# Nanobody edits against a DUF551 domain-containing protein

The target is a DUF551 domain-containing protein from Oscillospiraceae.

Target sequence: MRLQKWISTQGTLPEPGERVLATDGTFVGEAYRTSANSWYRHTGFPWRDGVTGKTVSHWMPLPEPPYDESKTEEDEA

Starting nanobody, numbered sequentially along the chain: QVQLQESGGGLVQPGGSLRLSCAASGTTVSKNHMGWYRQAPGKERELVASINPGGRTYYAESVEGRFTISRDNVKNTLYLQMNSLKPEDTAMYYCRDIDSESWGQGTQVTVSS

All structures here are predictions, and every effect on binding is inferred from their computed interface scores rather than measured.

## Trial 1: H33I+R96W+D99S

The binder's H33, in CDR1, rests against target G17, R19 and Y32. In CDR3, R96 hydrogen-bonds to target Y40, while D99 contacts target G17 and makes a backbone-to-backbone hydrogen bond with target S35.

The variant scores far below the starting design, which remains the incumbent. No reliable binding mode emerges. Three contact residues change together, so none can be singled out.

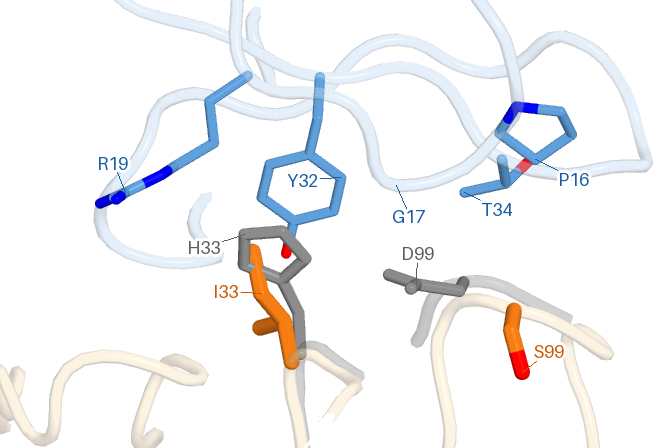
H33I and D99S overlaid on the earlier pose near target P16, G17, R19, Y32 and T34, with old side chains gray, new ones orange and target residues blue. Throughout, dashed lines are the polar contacts of just the one model drawn; only those that persist from model to model count as bonds in the text.

## Trial 2: S50W

The binder's S50, in CDR2, hydrogen-bonds to the backbone of target T43.

Tryptophan is expected to reduce affinity sharply and is dropped. The complex has no dependable pose, probably because a large indole cannot reproduce the close approach of a small hydroxyl.

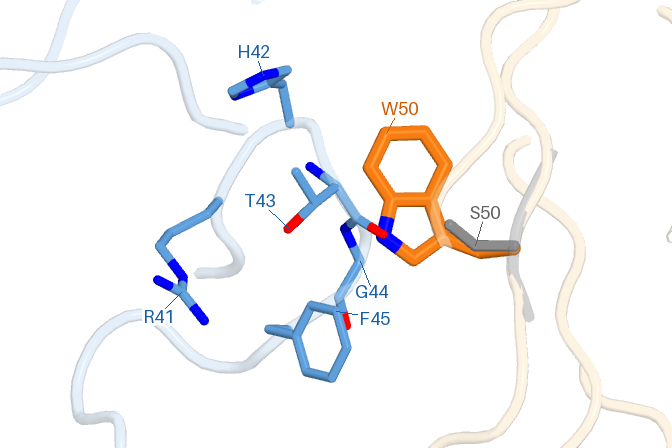
S50W overlaid on the earlier pose beside target R41 through F45.

## Trial 3: N52T+T57A+D99T

In the binder's CDR2, N52 grazes target R19 and T57 has no consistent partner. D99 lies against target G17, its backbone bonded to target S35.

This combination scores above the incumbent, and all three edits carry forward. T52 brushes target H42, and A57 makes no lasting contact. T99 keeps the S35 bond and now sits against target P16, while binder H33 gains a hydrogen bond to the target's G17 backbone. A compact, uncharged threonine may suit the proline surface better than aspartate, although the credit cannot be divided among the edits.

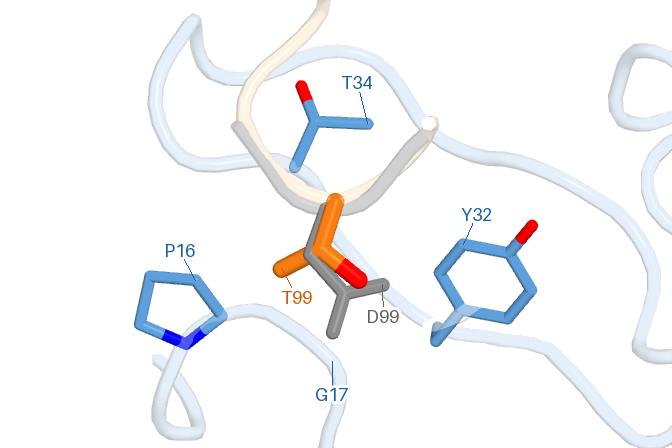
D99T beside target P16, G17, Y32 and T34.

## Trial 4: S50D+Y58R+T99K

Binder S50 bonds to the target's T43 backbone, and Y58, also in CDR2, lies against target H42 and T43. T99 contacts target P16 and S35.

A large loss of affinity is expected, so the incumbent stays. The prediction cannot place this variant with confidence. Three neutral contact residues become charged, and the cost of shedding their water may go unpaid.

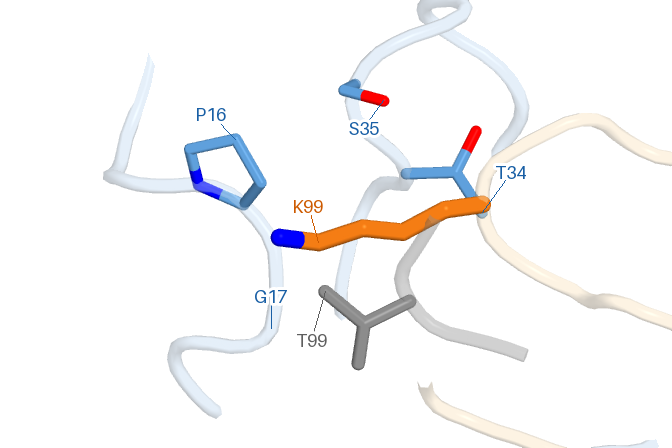
T99K near target P16, G17, T34 and S35.

## Trial 5: T99L

The binder's T99 sits against target P16 and shares a backbone hydrogen bond with target S35.

Leucine scores below the incumbent and is not kept. The pose shifts, and L99 trades both contacts for target Y32. Binder H33 leaves target G17 and Y32 for T43, losing its hydrogen bond, while binder E101 gains one to target S35. The longer side chain seems to find its hydrophobic partner at the expense of the surrounding fit.

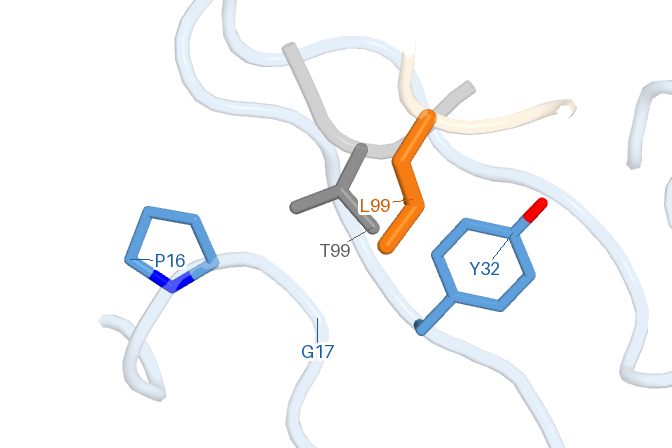
T99L near target P16, G17 and Y32.

## Trial 6: T52N+P53D+T99D

Binder T52 only skims target H42, its CDR2 neighbor P53 has no regular contact, and T99 meets target P16 and S35.

The result scores well below the incumbent, yields no trustworthy pose and is discarded. Two edits restore starting residues, which casts suspicion on P53D: proline may help shape the loop. That edit is not isolated, however.

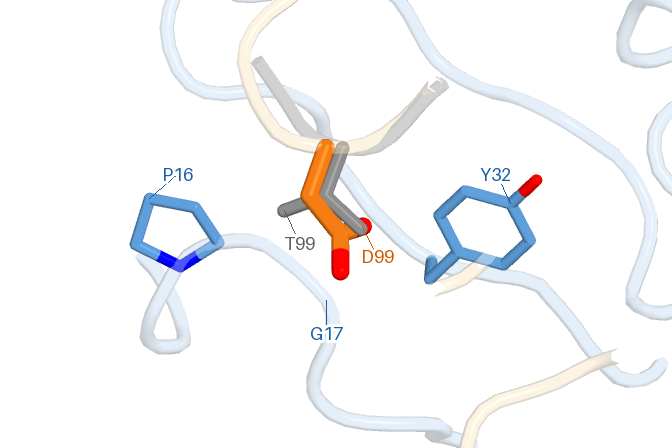
T99D overlaid on the earlier pose near target P16, G17 and Y32.

## Trial 7: Y58E

The ring of binder Y58 lies against target H42 and T43.

Glutamate is expected to reduce affinity greatly, and tyrosine stays. No convincing complex forms. A flexible, charged side chain probably cannot replace the broad surface that the ring offers this target loop.

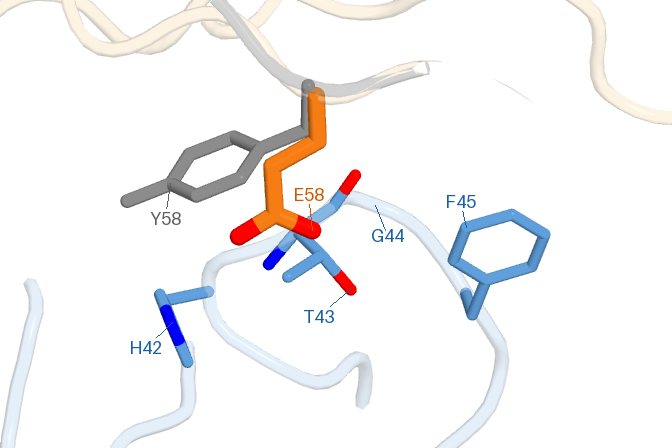
Y58E overlaid on the earlier pose beside target H42 through F45.

## Trial 8: R96M+I98F+T99N

In the binder's CDR3, R96 hydrogen-bonds to target Y40, I98 nestles against target Y32 and Y40, and T99 contacts target P16 and S35.

Together the edits score far below the incumbent and are set aside. M96 makes only glancing contact with Y40, while F98 keeps both tyrosines and reaches target G44. N99 loses P16 but keeps the S35 backbone bond and adds another bond to that residue. Binder E101 also gains a hydrogen bond to target Y40. These additions apparently do not compensate for the lost arginine bond and proline contact, though the cause is not isolated.

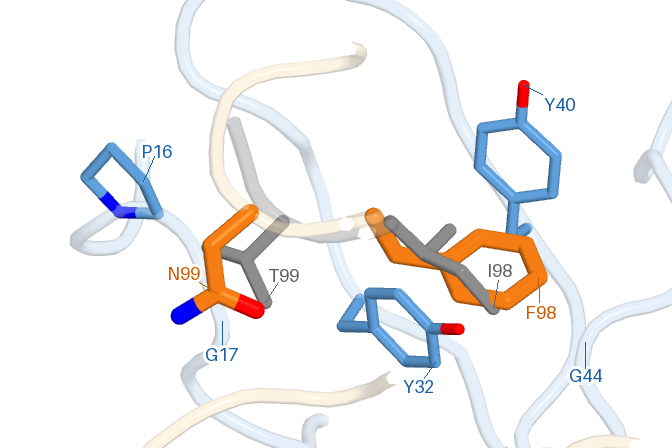
I98F and T99N among target P16, G17, Y32, Y40 and G44.

## Trial 9: S50Q+S100H+E101L

Binder S50 bonds to the target's T43 backbone. In CDR3, S100 lightly touches target S35, while E101 hydrogen-bonds to target T34 and S38 and rests against T34 and A36.

The set is expected to reduce affinity substantially and is not adopted. Its placement on the target is unresolved. Leucine cannot accept hydrogen bonds as glutamate does, which is one plausible cause, and the larger residues at 50 and 100 may contribute.

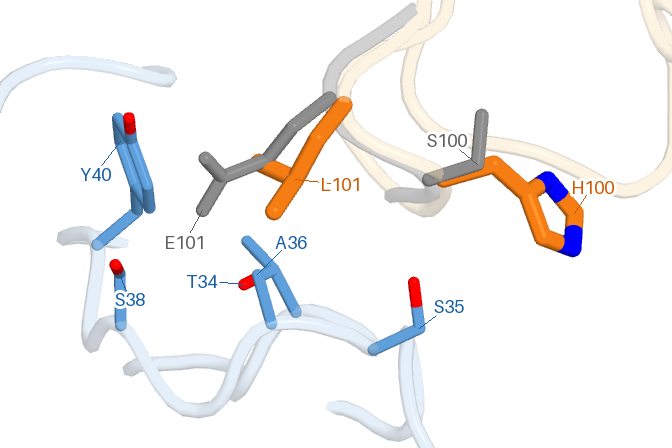
E101L and S100H overlaid on the earlier pose near target T34, S35, A36, S38 and Y40.

## Trial 10: Y58P

Binder Y58 covers target H42 and T43.

With proline, the design scores far below the incumbent, which stands. Again no credible pose appears. As with glutamate, the aromatic surface is gone, and proline may also distort the binder's backbone.

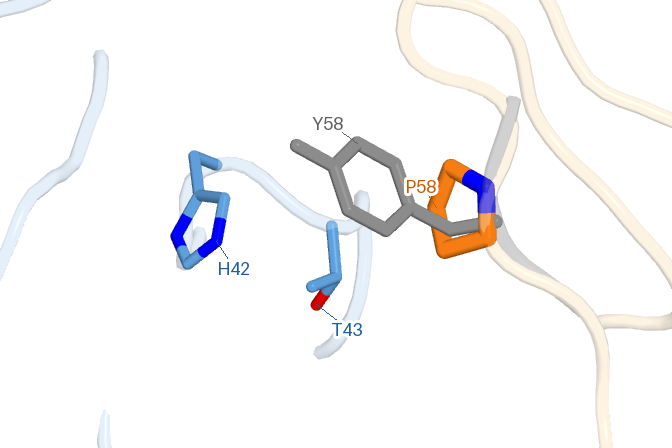
Y58P overlaid on the earlier pose beside target H42 and T43.

## Trial 11: S50T+T99E+E101N

Binder S50 bonds to target T43, T99 meets target P16 and S35, and E101 engages target T34, A36 and S38.

These edits are expected to reduce affinity heavily, and none is retained. The binding mode is uncertain. Threonine adds a branch at 50, glutamate brings length and charge to 99, and asparagine shortens the reach of 101. Any of these could be responsible.

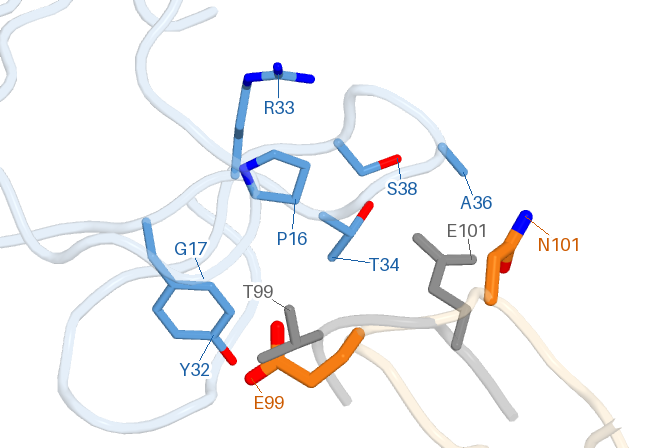
T99E and E101N near target P16, G17, Y32, T34, A36 and S38.

## Trial 12: H33R

The binder's H33 hydrogen-bonds to the target's G17 backbone and lies against target G17 and Y32.

Arginine scores far below histidine, so H33 stays. The prediction settles on no firm pose. A compact ring probably supplies both contacts more readily than a long, flexible chain, whose positive charge may also be unwelcome near target R19.

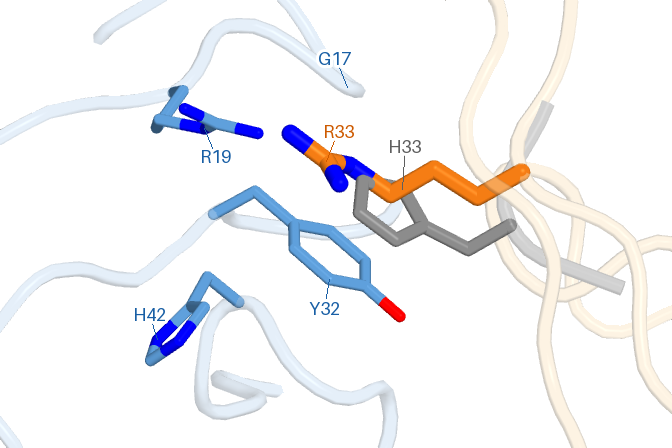
H33R near target G17, R19, Y32 and H42.

## Trial 13: S100T

Binder S100 makes only marginal contact with target S35.

Threonine is expected to enhance affinity, and the variant becomes the incumbent. T100 touches S35 just as lightly, so the contacts do not explain the gain. Its branched side chain might steady CDR3.

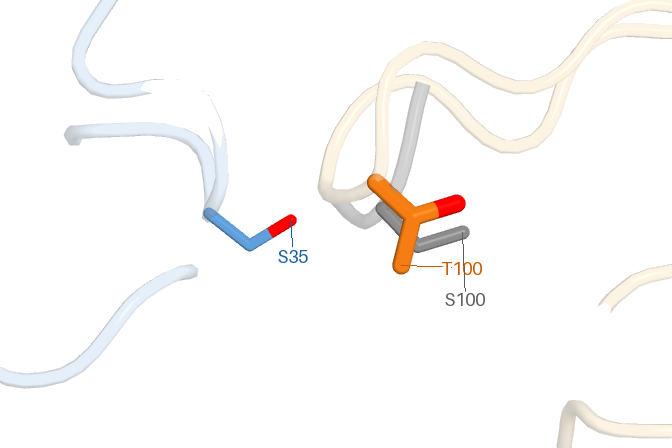
S100T beside target S35.

## Trial 14: N32H+I98F+T99D

The binder's N32, in CDR1, has no persistent target contact. I98 sits against target Y32 and Y40, and T99 meets target P16 and S35.

The variant scores far below the incumbent and goes no further. It has no well-defined pose. Phenylalanine at 98 also appears in trial 8, hinting at a poor fit between the tyrosines, but both variants also replace T99.

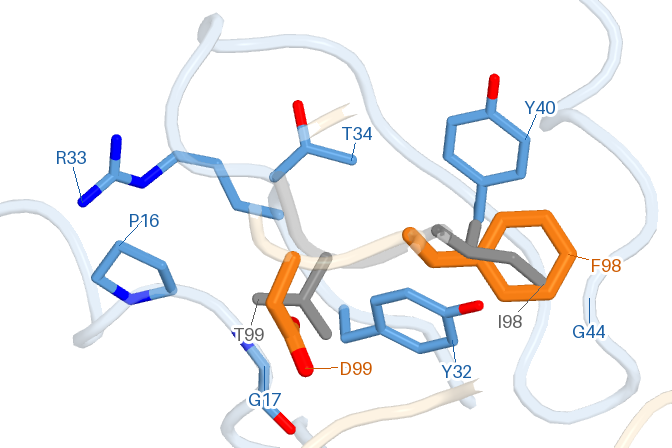
I98F and T99D overlaid on the earlier pose near target P16, G17, Y32, T34, Y40 and G44.

## Trial 15: Y58H+I98V+T99S

Binder Y58 contacts target H42 and T43, I98 contacts target Y32 and Y40, and T99 contacts target P16 and S35.

The three edits are expected to reduce affinity markedly, leaving the incumbent in place. No pose can be trusted. Each substitution is conservative but smaller, so their combined loss of contact surface may be too great.

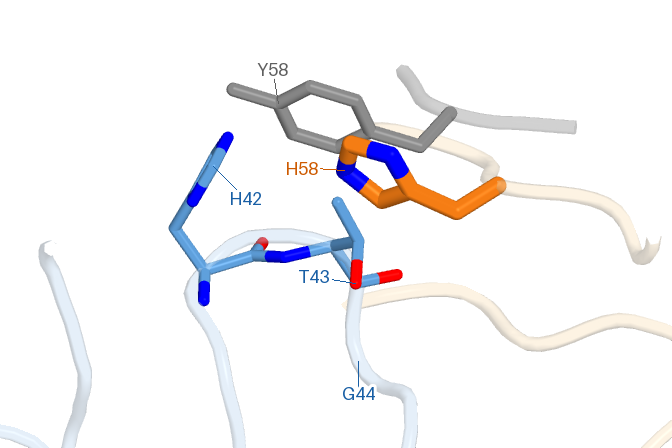
Y58H beside target H42, T43 and G44.

## Trial 16: R56E

The binder's R56, in CDR2, has no stable partner on the target.

The charge reversal scores above the incumbent and carries forward. E56 forms a salt bridge with target R19. The likely benefit is that an attractive pair replaces two nearby positive charges, adding a contact without displacing another.

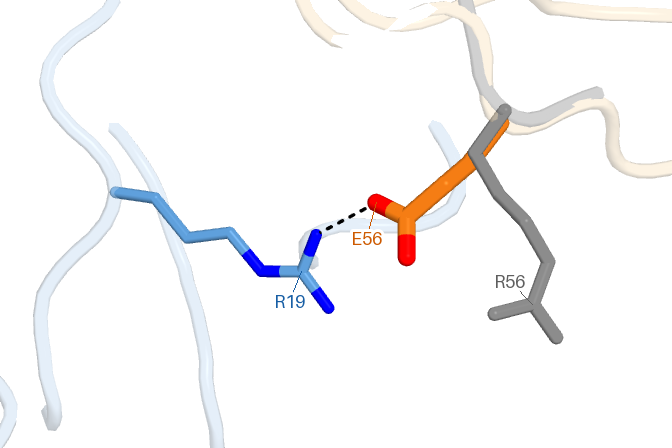
R56E beside target R19.

## Trial 17: H33S+E56Y+Y58N

Binder H33 engages target G17 and Y32, E56 pairs with target R19, and Y58 lies against target H42 and T43.

This variant is expected to reduce affinity steeply and is not taken up. The complex cannot be modelled with confidence. Losing the salt bridge and the rings at 33 and 58 plausibly explains the result, though their shares are unknown.

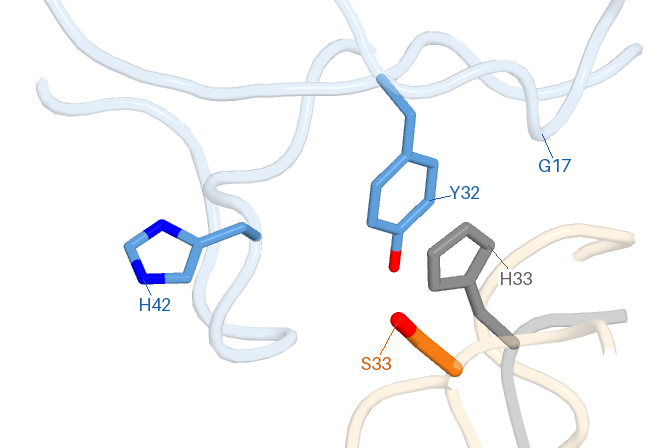
H33S near target G17, Y32 and H42.

## What the target wants from a binder

The best design carries N52T+R56E+T57A+D99T+S100T. It scores far above the starting design, and its predicted interface is moderately confident.

Final sequence: QVQLQESGGGLVQPGGSLRLSCAASGTTVSKNHMGWYRQAPGKERELVASITPGGEAYYAESVEGRFTISRDNVKNTLYLQMNSLKPEDTAMYYCRDITTESWGQGTQVTVSS

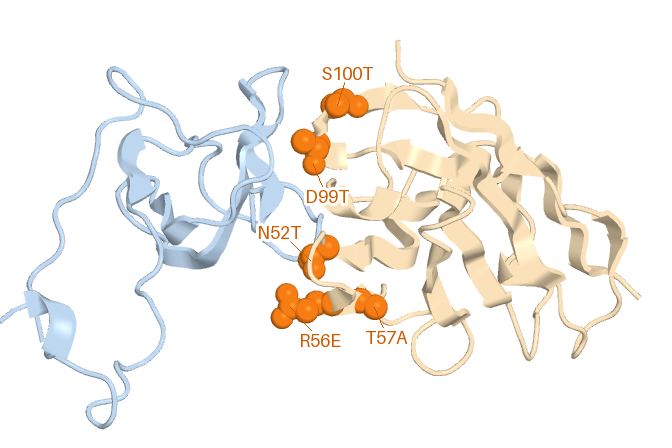
The final complex, with the target pale blue, the binder pale orange and side chains that differ from the start as orange spheres.

The predictions favor keeping the binder's H33 against target G17 and Y32, the small S50 hydroxyl at the target's T43 backbone, and aromatic Y58 over target H42 and T43. Single edits support each choice. Framework L47 supplies a hydrophobic contact with target G44 and F45 but is never varied.

In CDR3, the favored design offers the R96 hydrogen-bond donor to target Y40, aliphatic I98 to target Y32 and Y40, and the E101 carboxylate to target T34 and S38. These positions change only in combinations, so their individual requirements are less certain. Compact T99 fits against target P16 while preserving the backbone bond to target S35.

The isolated predicted gains come from the margins: an acid at binder position 56 facing target R19, and threonine at 100. The predictions argue against bulk at 50, arginine at 33, leucine at 99, removing the ring at 58, and replacing several established contacts at once.